# Tuning a minibinder against a bacterial dehydratase

The target is a putative pterin-4-alpha-carbinolamine dehydratase from bacteria.

Target sequence: MEKLSVTEIETKLKTLDSWEYIDGAIETSLEFGNFKEAFATMTRIAFECELQGHHPDWSNVYKSLNIRLNTHDAGGVTEKDFKLAKAIENIVFGE

Starting binder sequence: SNAEIEDAFFAALEDFFLAVEEGELTEEIGDAFFDALSNLSETDKKGFARFMHTFAGLSYDRFEEIVENKDYIAFGKIMARLFQ

Folding the sequences together gives this model.
Amino acid sequence: MEKLSVTEIETKLKTLDSWEYIDGAIETSLEFGNFKEAFATMTRIAFECELQGHHPDWSNVYKSLNIRLNTHDAGGVTEKDFKLAKAIENIVFGE
Amino acid sequence: SNAEIEDAFFAALEDFFLAVEEGELTEEIGDAFFDALSNLSETDKKGFARFMHTFAGLSYDRFEEIVENKDYIAFGKIMARLFQ
Repeated sequence: MEKLSVTEIETKLKTLDSWEYIDGAIETSLEFGNFKEAFATMTRIAFECELQGHHPDWSNVYKSLNIRLNTHDAGGVTEKDFKLAKAIENIVFGE
Repeated sequence: SNAEIEDAFFAALEDFFLAVEEGELTEEIGDAFFDALSNLSETDKKGFARFMHTFAGLSYDRFEEIVENKDYIAFGKIMARLFQ
């Protein structure tokens, strides 16, 4: 899978609500109402990551979650990163 | 359906969390959680194990041991630590 150009990344970011392009990755910071809500949401994200076979660089402090996505083998951001980012948005902001 | 299995898992997870938080964890609540976990697809079980490894520092061998033995006391201590 080939890495996307900066122009392609910026175009695809317009289809997402909370992500930005930083240092070779797309990144989001999320806040939840409490730790239990954050944990349940992270678990749903983990199910999706395993299903797609693609895993973020992510960290959690209490009710805050930071997620960075890139494709190491491609040396940058690819369609895989956007596929997972969209799924994460659906989990976080969907019904 | 898969959606129903996942919904049951998250319901059991919420009950487990509440019991840990309130100091009222029981074998029944623990068994319900581990039964719901066991019903997940193999992909979702793998995803949960990886998640616990990443965020709780739980080795895969230790996690498998906890699940196999339905060790709700051990899992409850891990969850309580995450609340802090």

All structures and changes in binding described here are computed predictions, not laboratory measurements.

## Binder helices 1 and 3 around target F47

The first mutant, F10D+L13F, is predicted to bind far worse than the starting binder, which remains the parent sequence. Before the change, binder F10 lies against target A40, T43, R44 and F47, and binder L13 meets target F39. The mutant cannot be placed reliably on the target, so its contacts are unknown. Replacing a ring with a charge on this largely nonpolar patch is a likely cause, although the added bulk at position 13 may contribute.

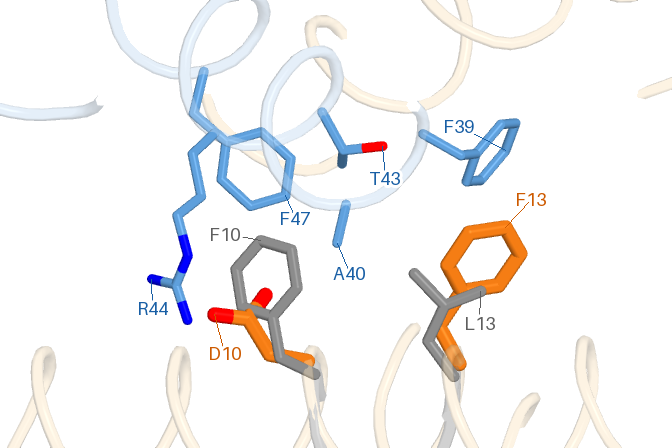
F10D+L13F laid onto the parent's pose near target F39, A40, T43, R44 and F47, with old side chains gray, new ones orange and target residues blue. Here and below, any dashes link polar atoms that lie close in one sampled model; the text follows the consensus of the predictions, so the two can differ.

T43S+G47A leaves predicted binding essentially unchanged, and the parent sequence is kept. Shortening binder T43 to serine leaves it just grazing target E50 and L51, while the new methyl group of binder A47 settles against target A46, F47 and E50. Binder L40 also loses touch with target F47. These gains and losses may cancel.

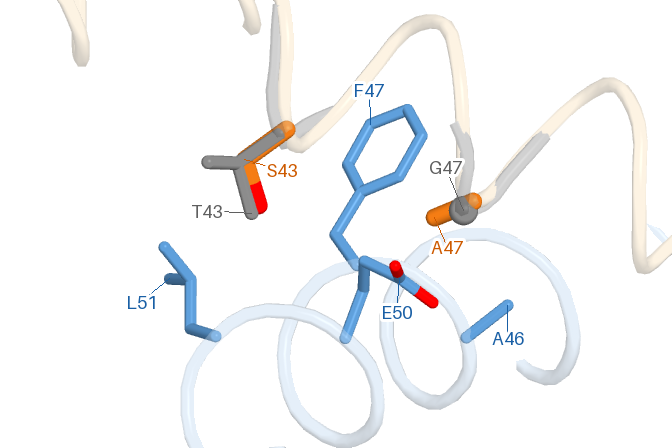
T43S+G47A beside target A46, F47, E50 and L51.

## Binder helix 5 and target F35

F83R is computed to be favorable and becomes the parent sequence. Binder F83 contacts target F35 and K36, whereas arginine keeps only F35. Target K36 switches its salt bridge from binder E21 to E14, and binder L82 loses contact with target F39. A ring thus appears unnecessary at position 83, and the benefit may come partly from the rearrangement around the target lysine.

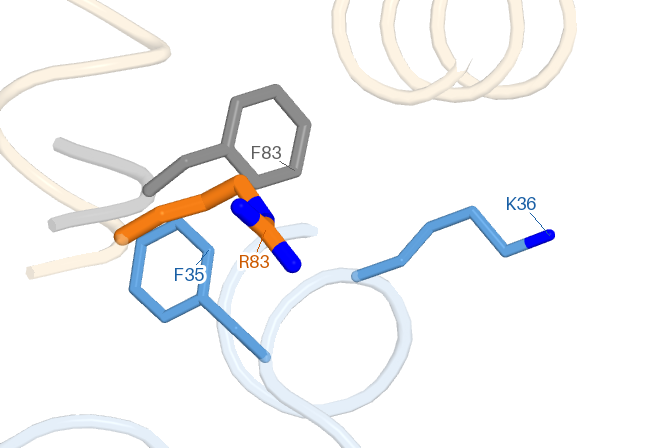
F83R beside target F35 and K36.

The mutant F9D+D44E+L82F is a poorer predicted binder and is set aside. Binder D9 gives up the contact that F9 makes with target F47, binder E44 stays against that ring, and position 82 shifts from target F35 to F39. Binder L13 and F48 both lose target F39, and the salt bridge from binder E14 breaks, despite new contacts from binder F17, L18 and V20. Either the missing ring at position 9 or crowding by the new one at 82 could be responsible.

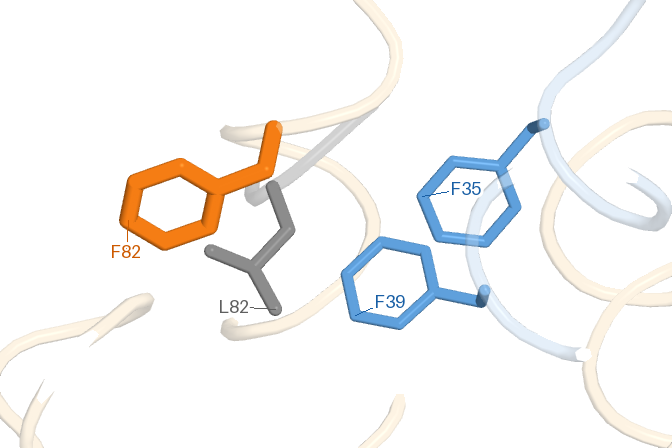
L82F beside target F35 and F39.

## The surface around target F39 and K36

F51W is computed to be strongly unfavorable and is not kept. Binder F51, on helix 3, sits among target F39, M42, A46 and W58. Tryptophan gains a hydrogen bond to target T43 but no longer contacts W58. The larger indole probably fits this hydrophobic site poorly, and a new hydrogen bond need not compensate for a mismatch in shape.

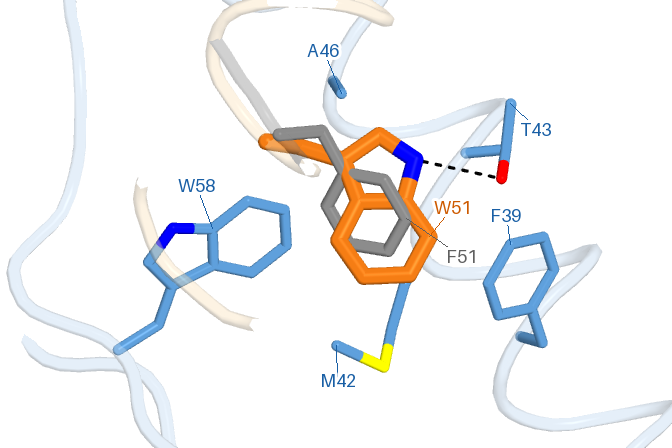
F51W among target F39, M42, T43, A46 and W58.

With L13M, predicted binding stays about the same, so leucine is retained. Methionine preserves the contact with target F39 and extends to A40. Both side chains are nonpolar and similar in volume, which may explain why either serves here.

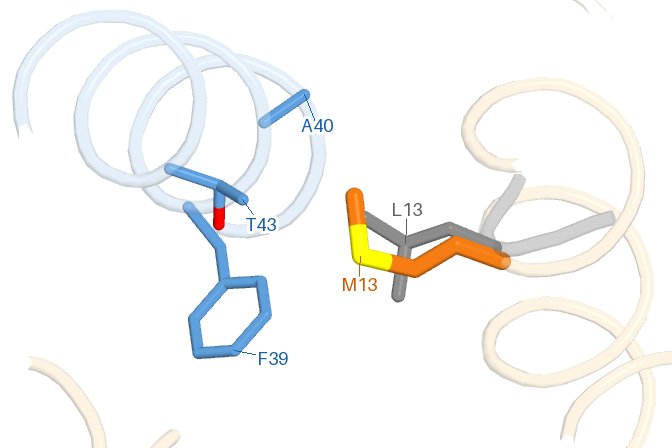
L13M near target F39, A40 and T43.

F17L+L18D is predicted to bind better, and both mutations enter the parent sequence. The smaller binder L17 lets go of target F35 but still rests against K36 and F39. Binder L18 has no consistent partner on the target, whereas D18 forms a salt bridge with target K36. Binder F51 also picks up target T43. Turning an unused hydrophobic residue into a complementary charge is a plausible source of the gain, though neither mutation is tested alone.

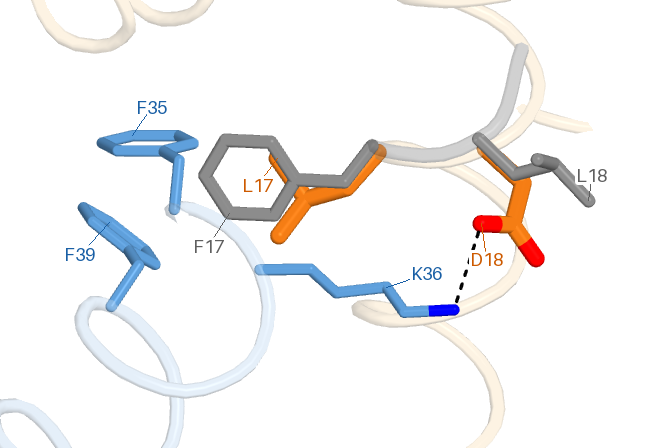
F17L+L18D beside target F35, K36 and F39.

## Along binder helix 3 and its neighbors

F48H makes a much poorer predicted binder, and the parent sequence stands. Binder F48 lies against target F39 and T43. Histidine leaves both and only brushes target F47, while binder M52 also loses target F39. This single mutation suggests that the center of the interface needs a substantial nonpolar side chain, for which a smaller, more polar ring is no substitute.

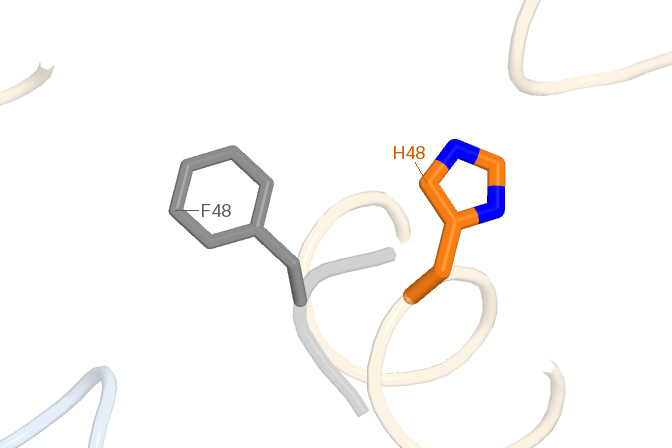
F48H with the old binder laid onto the new pose, where no target residue is near enough to be drawn.

D44Y is computed to be neutral and is not carried forward. Tyrosine keeps the aspartate's contact with target F47 and adds target L51. Elsewhere, binder E6 forms a salt bridge with target R44, and binder F9 reaches target T43. The contacts do not explain why these additions bring no predicted benefit.

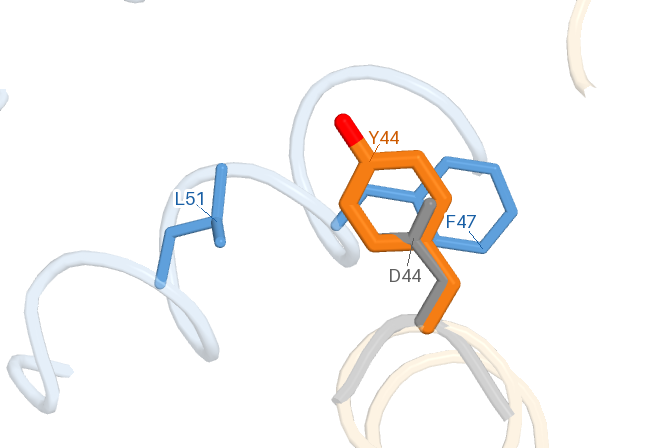
D44Y beside target F47 and L51.

For F55Q, the prediction is little change in binding, and the parent sequence keeps its phenylalanine. Binder F55 spans target M42 and the strand residues W58, S59 and N60. Glutamine holds only M42 and W58, while binder F9 gains target T43 and binder R83 gains target Y62. The ring's reach along the strand may be dispensable, or the gains elsewhere may offset its loss.

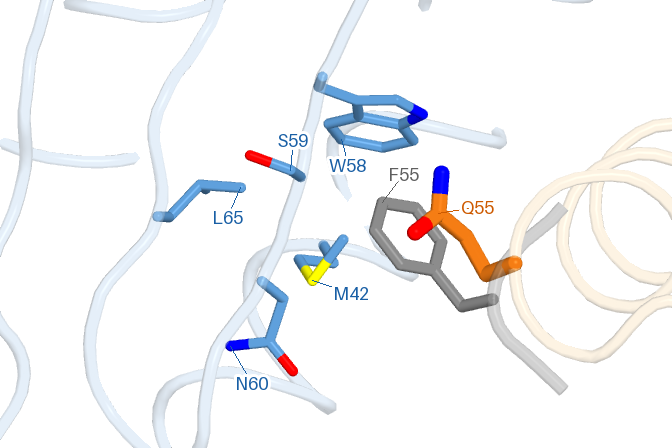
F55Q near target M42, W58, S59, N60 and L65.

G47Y+M79I is predicted to bind much worse and is dropped. Binder G47 only skims target A46 and E50, whereas tyrosine puts a large ring against target F47 and E50. Binder I79 meets target F39 just as methionine does. Contacts along helix 1 are reshuffled: binder F10 loses target A40, binder L13 moves from target F39 to T43, and binder E14 loses its salt bridge. The tyrosine may be wedging into a gap too narrow for it and shifting the binder.

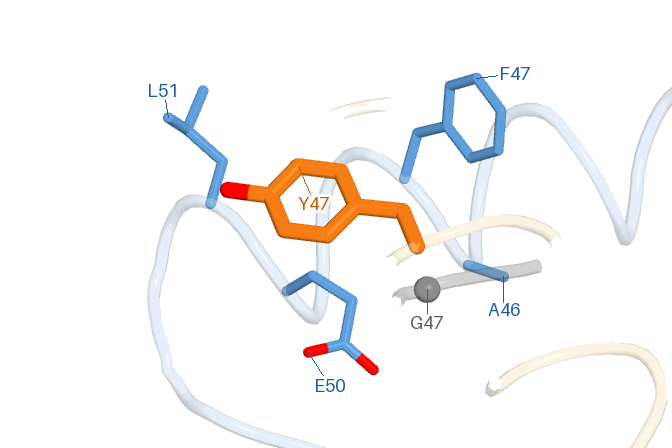
G47Y beside target A46, F47, E50 and L51.

The mutant F55Q+K77A is on a par with the parent sequence in predicted binding, and neither mutation is adopted. Binder Q55 again keeps target M42 and W58 while releasing S59 and N60. Binder position 77 makes no lasting contact with the target as lysine or alanine, consistent with a result like that of F55Q alone.

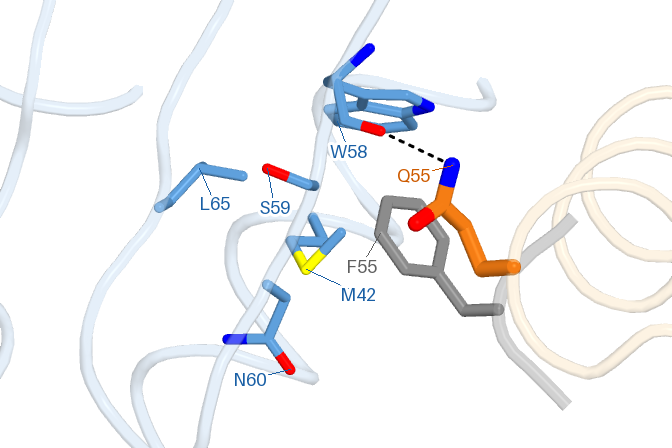
F55Q, as part of F55Q+K77A, near target M42, W58, S59, N60 and L65.

## The target helix from F35 to L51

F10W+L40A is computed to be unfavorable, leaving the parent sequence in place. Binder W10 still covers target T43, R44 and F47 but loses A40. In the binder's loop, alanine at position 40 no longer reaches target F47 as leucine does. New contacts from binder F9 and F48 do not make up the difference. The cost could lie in the bulkier ring, the shortened loop side chain or both.

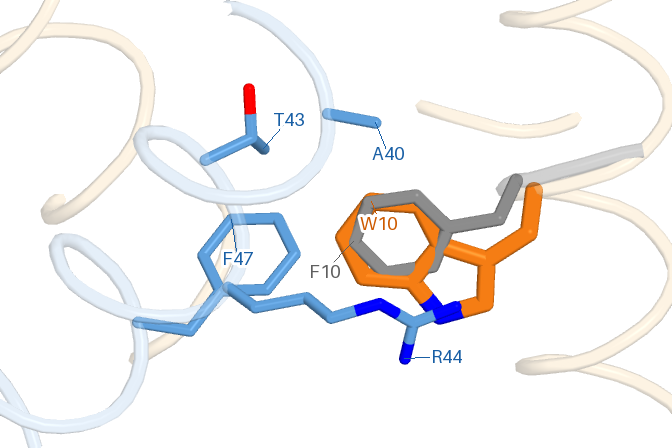
F10W against target A40, T43, R44 and F47.

F9W+R50M+F51I yields a far poorer predicted binder and is discarded. Binder W9 and I51 keep the same target partners as the phenylalanines they replace. Binder M50 lies against target A46 and W58, giving up the arginine's salt bridge to target E50 and hydrogen bond to target H55. Losing these polar links is the most evident explanation. However, binder L17 also parts from target F39 and binder L40 from target F47, so poor fit of the other mutations may contribute.

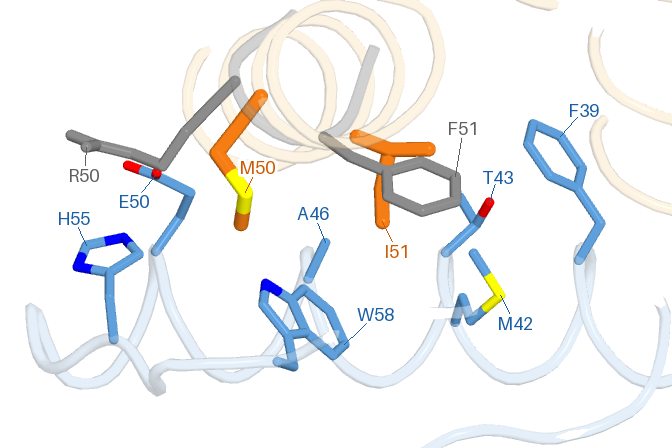
R50M+F51I among target F39, M42, T43, A46, E50, H55 and W58.

F51L+M79I+R83M is a better predicted binder and becomes the parent sequence. Each new side chain keeps its predecessor's partners: binder L51 meets target F39, M42, T43, A46 and W58, binder I79 meets target F39, and binder M83 meets target F35. In addition, binder F9 gains target T43, and binder R50 now lies closely against target E50. Leucine may let helix 3 seat more snugly, and methionine may suit the nonpolar target F35, but no mutation can be credited alone. The presence of M79I here does point to G47Y as the likelier problem in G47Y+M79I.

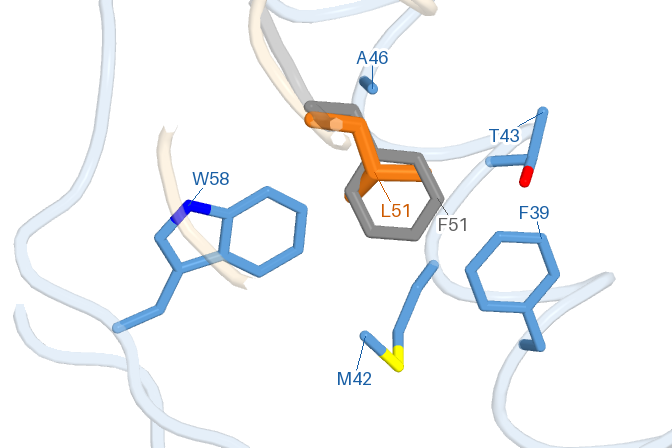
F51L among target F39, M42, T43, A46 and W58.

D44Y+G47K+M83I is predicted to bind far worse than this parent sequence and is not adopted. Binder Y44 adds a hydrogen bond to the backbone of target F47, and binder K47 forms a salt bridge with target E50. Further salt bridges appear on helix 1, yet nonpolar contacts erode: binder F9, F10 and L13 lose target T43, A40 and F39, respectively, and binder I83 hardly reaches target F35. Since D44Y alone is neutral in an earlier parent, suspicion falls on the shorter reach of I83 or the bulk of K47, which may displace helix 1 as tyrosine seems to.

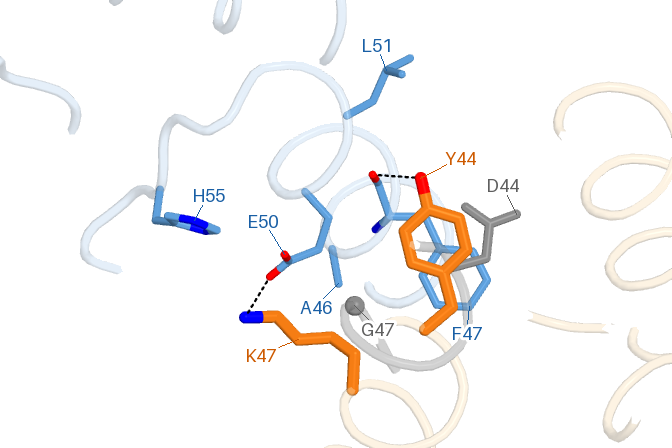
D44Y+G47K beside target A46, F47, E50, L51 and H55.

## The interface as a whole

The best design carries F17L+L18D+F51L+M79I+F83M relative to the starting binder and is predicted to bind far better, with a confidently modelled interface.

Final binder sequence: SNAEIEDAFFAALEDFLDAVEEGELTEEIGDAFFDALSNLSETDKKGFARLMHTFAGLSYDRFEEIVENKDYIAFGKIIARLMQ

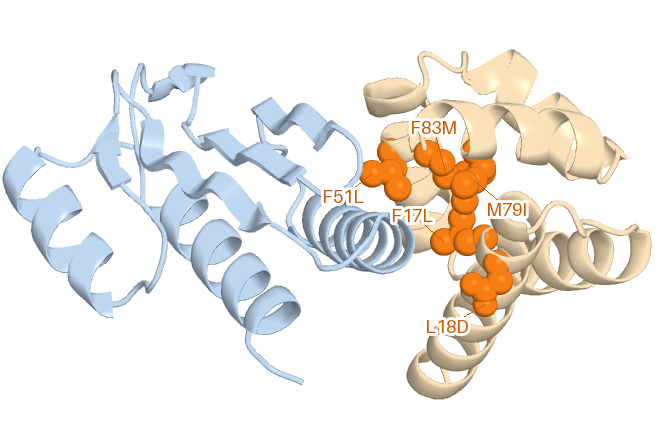
The final complex, with the target pale blue, the binder pale orange and side chains that differ from the start as orange spheres.

The predictions favor a binder that covers the target helix with closely fitting nonpolar side chains. Binder F9, F10 and L40 gather around target F47. Binder L13, L17, F48, L51, M52 and I79 surround target F39, while binder L82 and M83 cover target F35. Phenylalanine is favored at binder position 48 and probably at 10. Position 51 accommodates leucine or phenylalanine, and position 13 accepts leucine or methionine.

Around this core, the favored designs carry complementary charges: acidic binder E14 and D18 for target K36, and binder R50 for target E50, with a hydrogen bond to target H55. Binder positions 44, 55 and 77 appear more forgiving.

The predictions argue against tryptophan at binder position 51 and histidine at 48. With less certainty, because the mutations come in combinations, they also disfavor aspartate at 9 or 10, removal of R50, and large side chains at 47, where glycine or alanine fits. Extra salt bridges and hydrogen bonds are not expected to help binding when they come at the expense of the nonpolar core.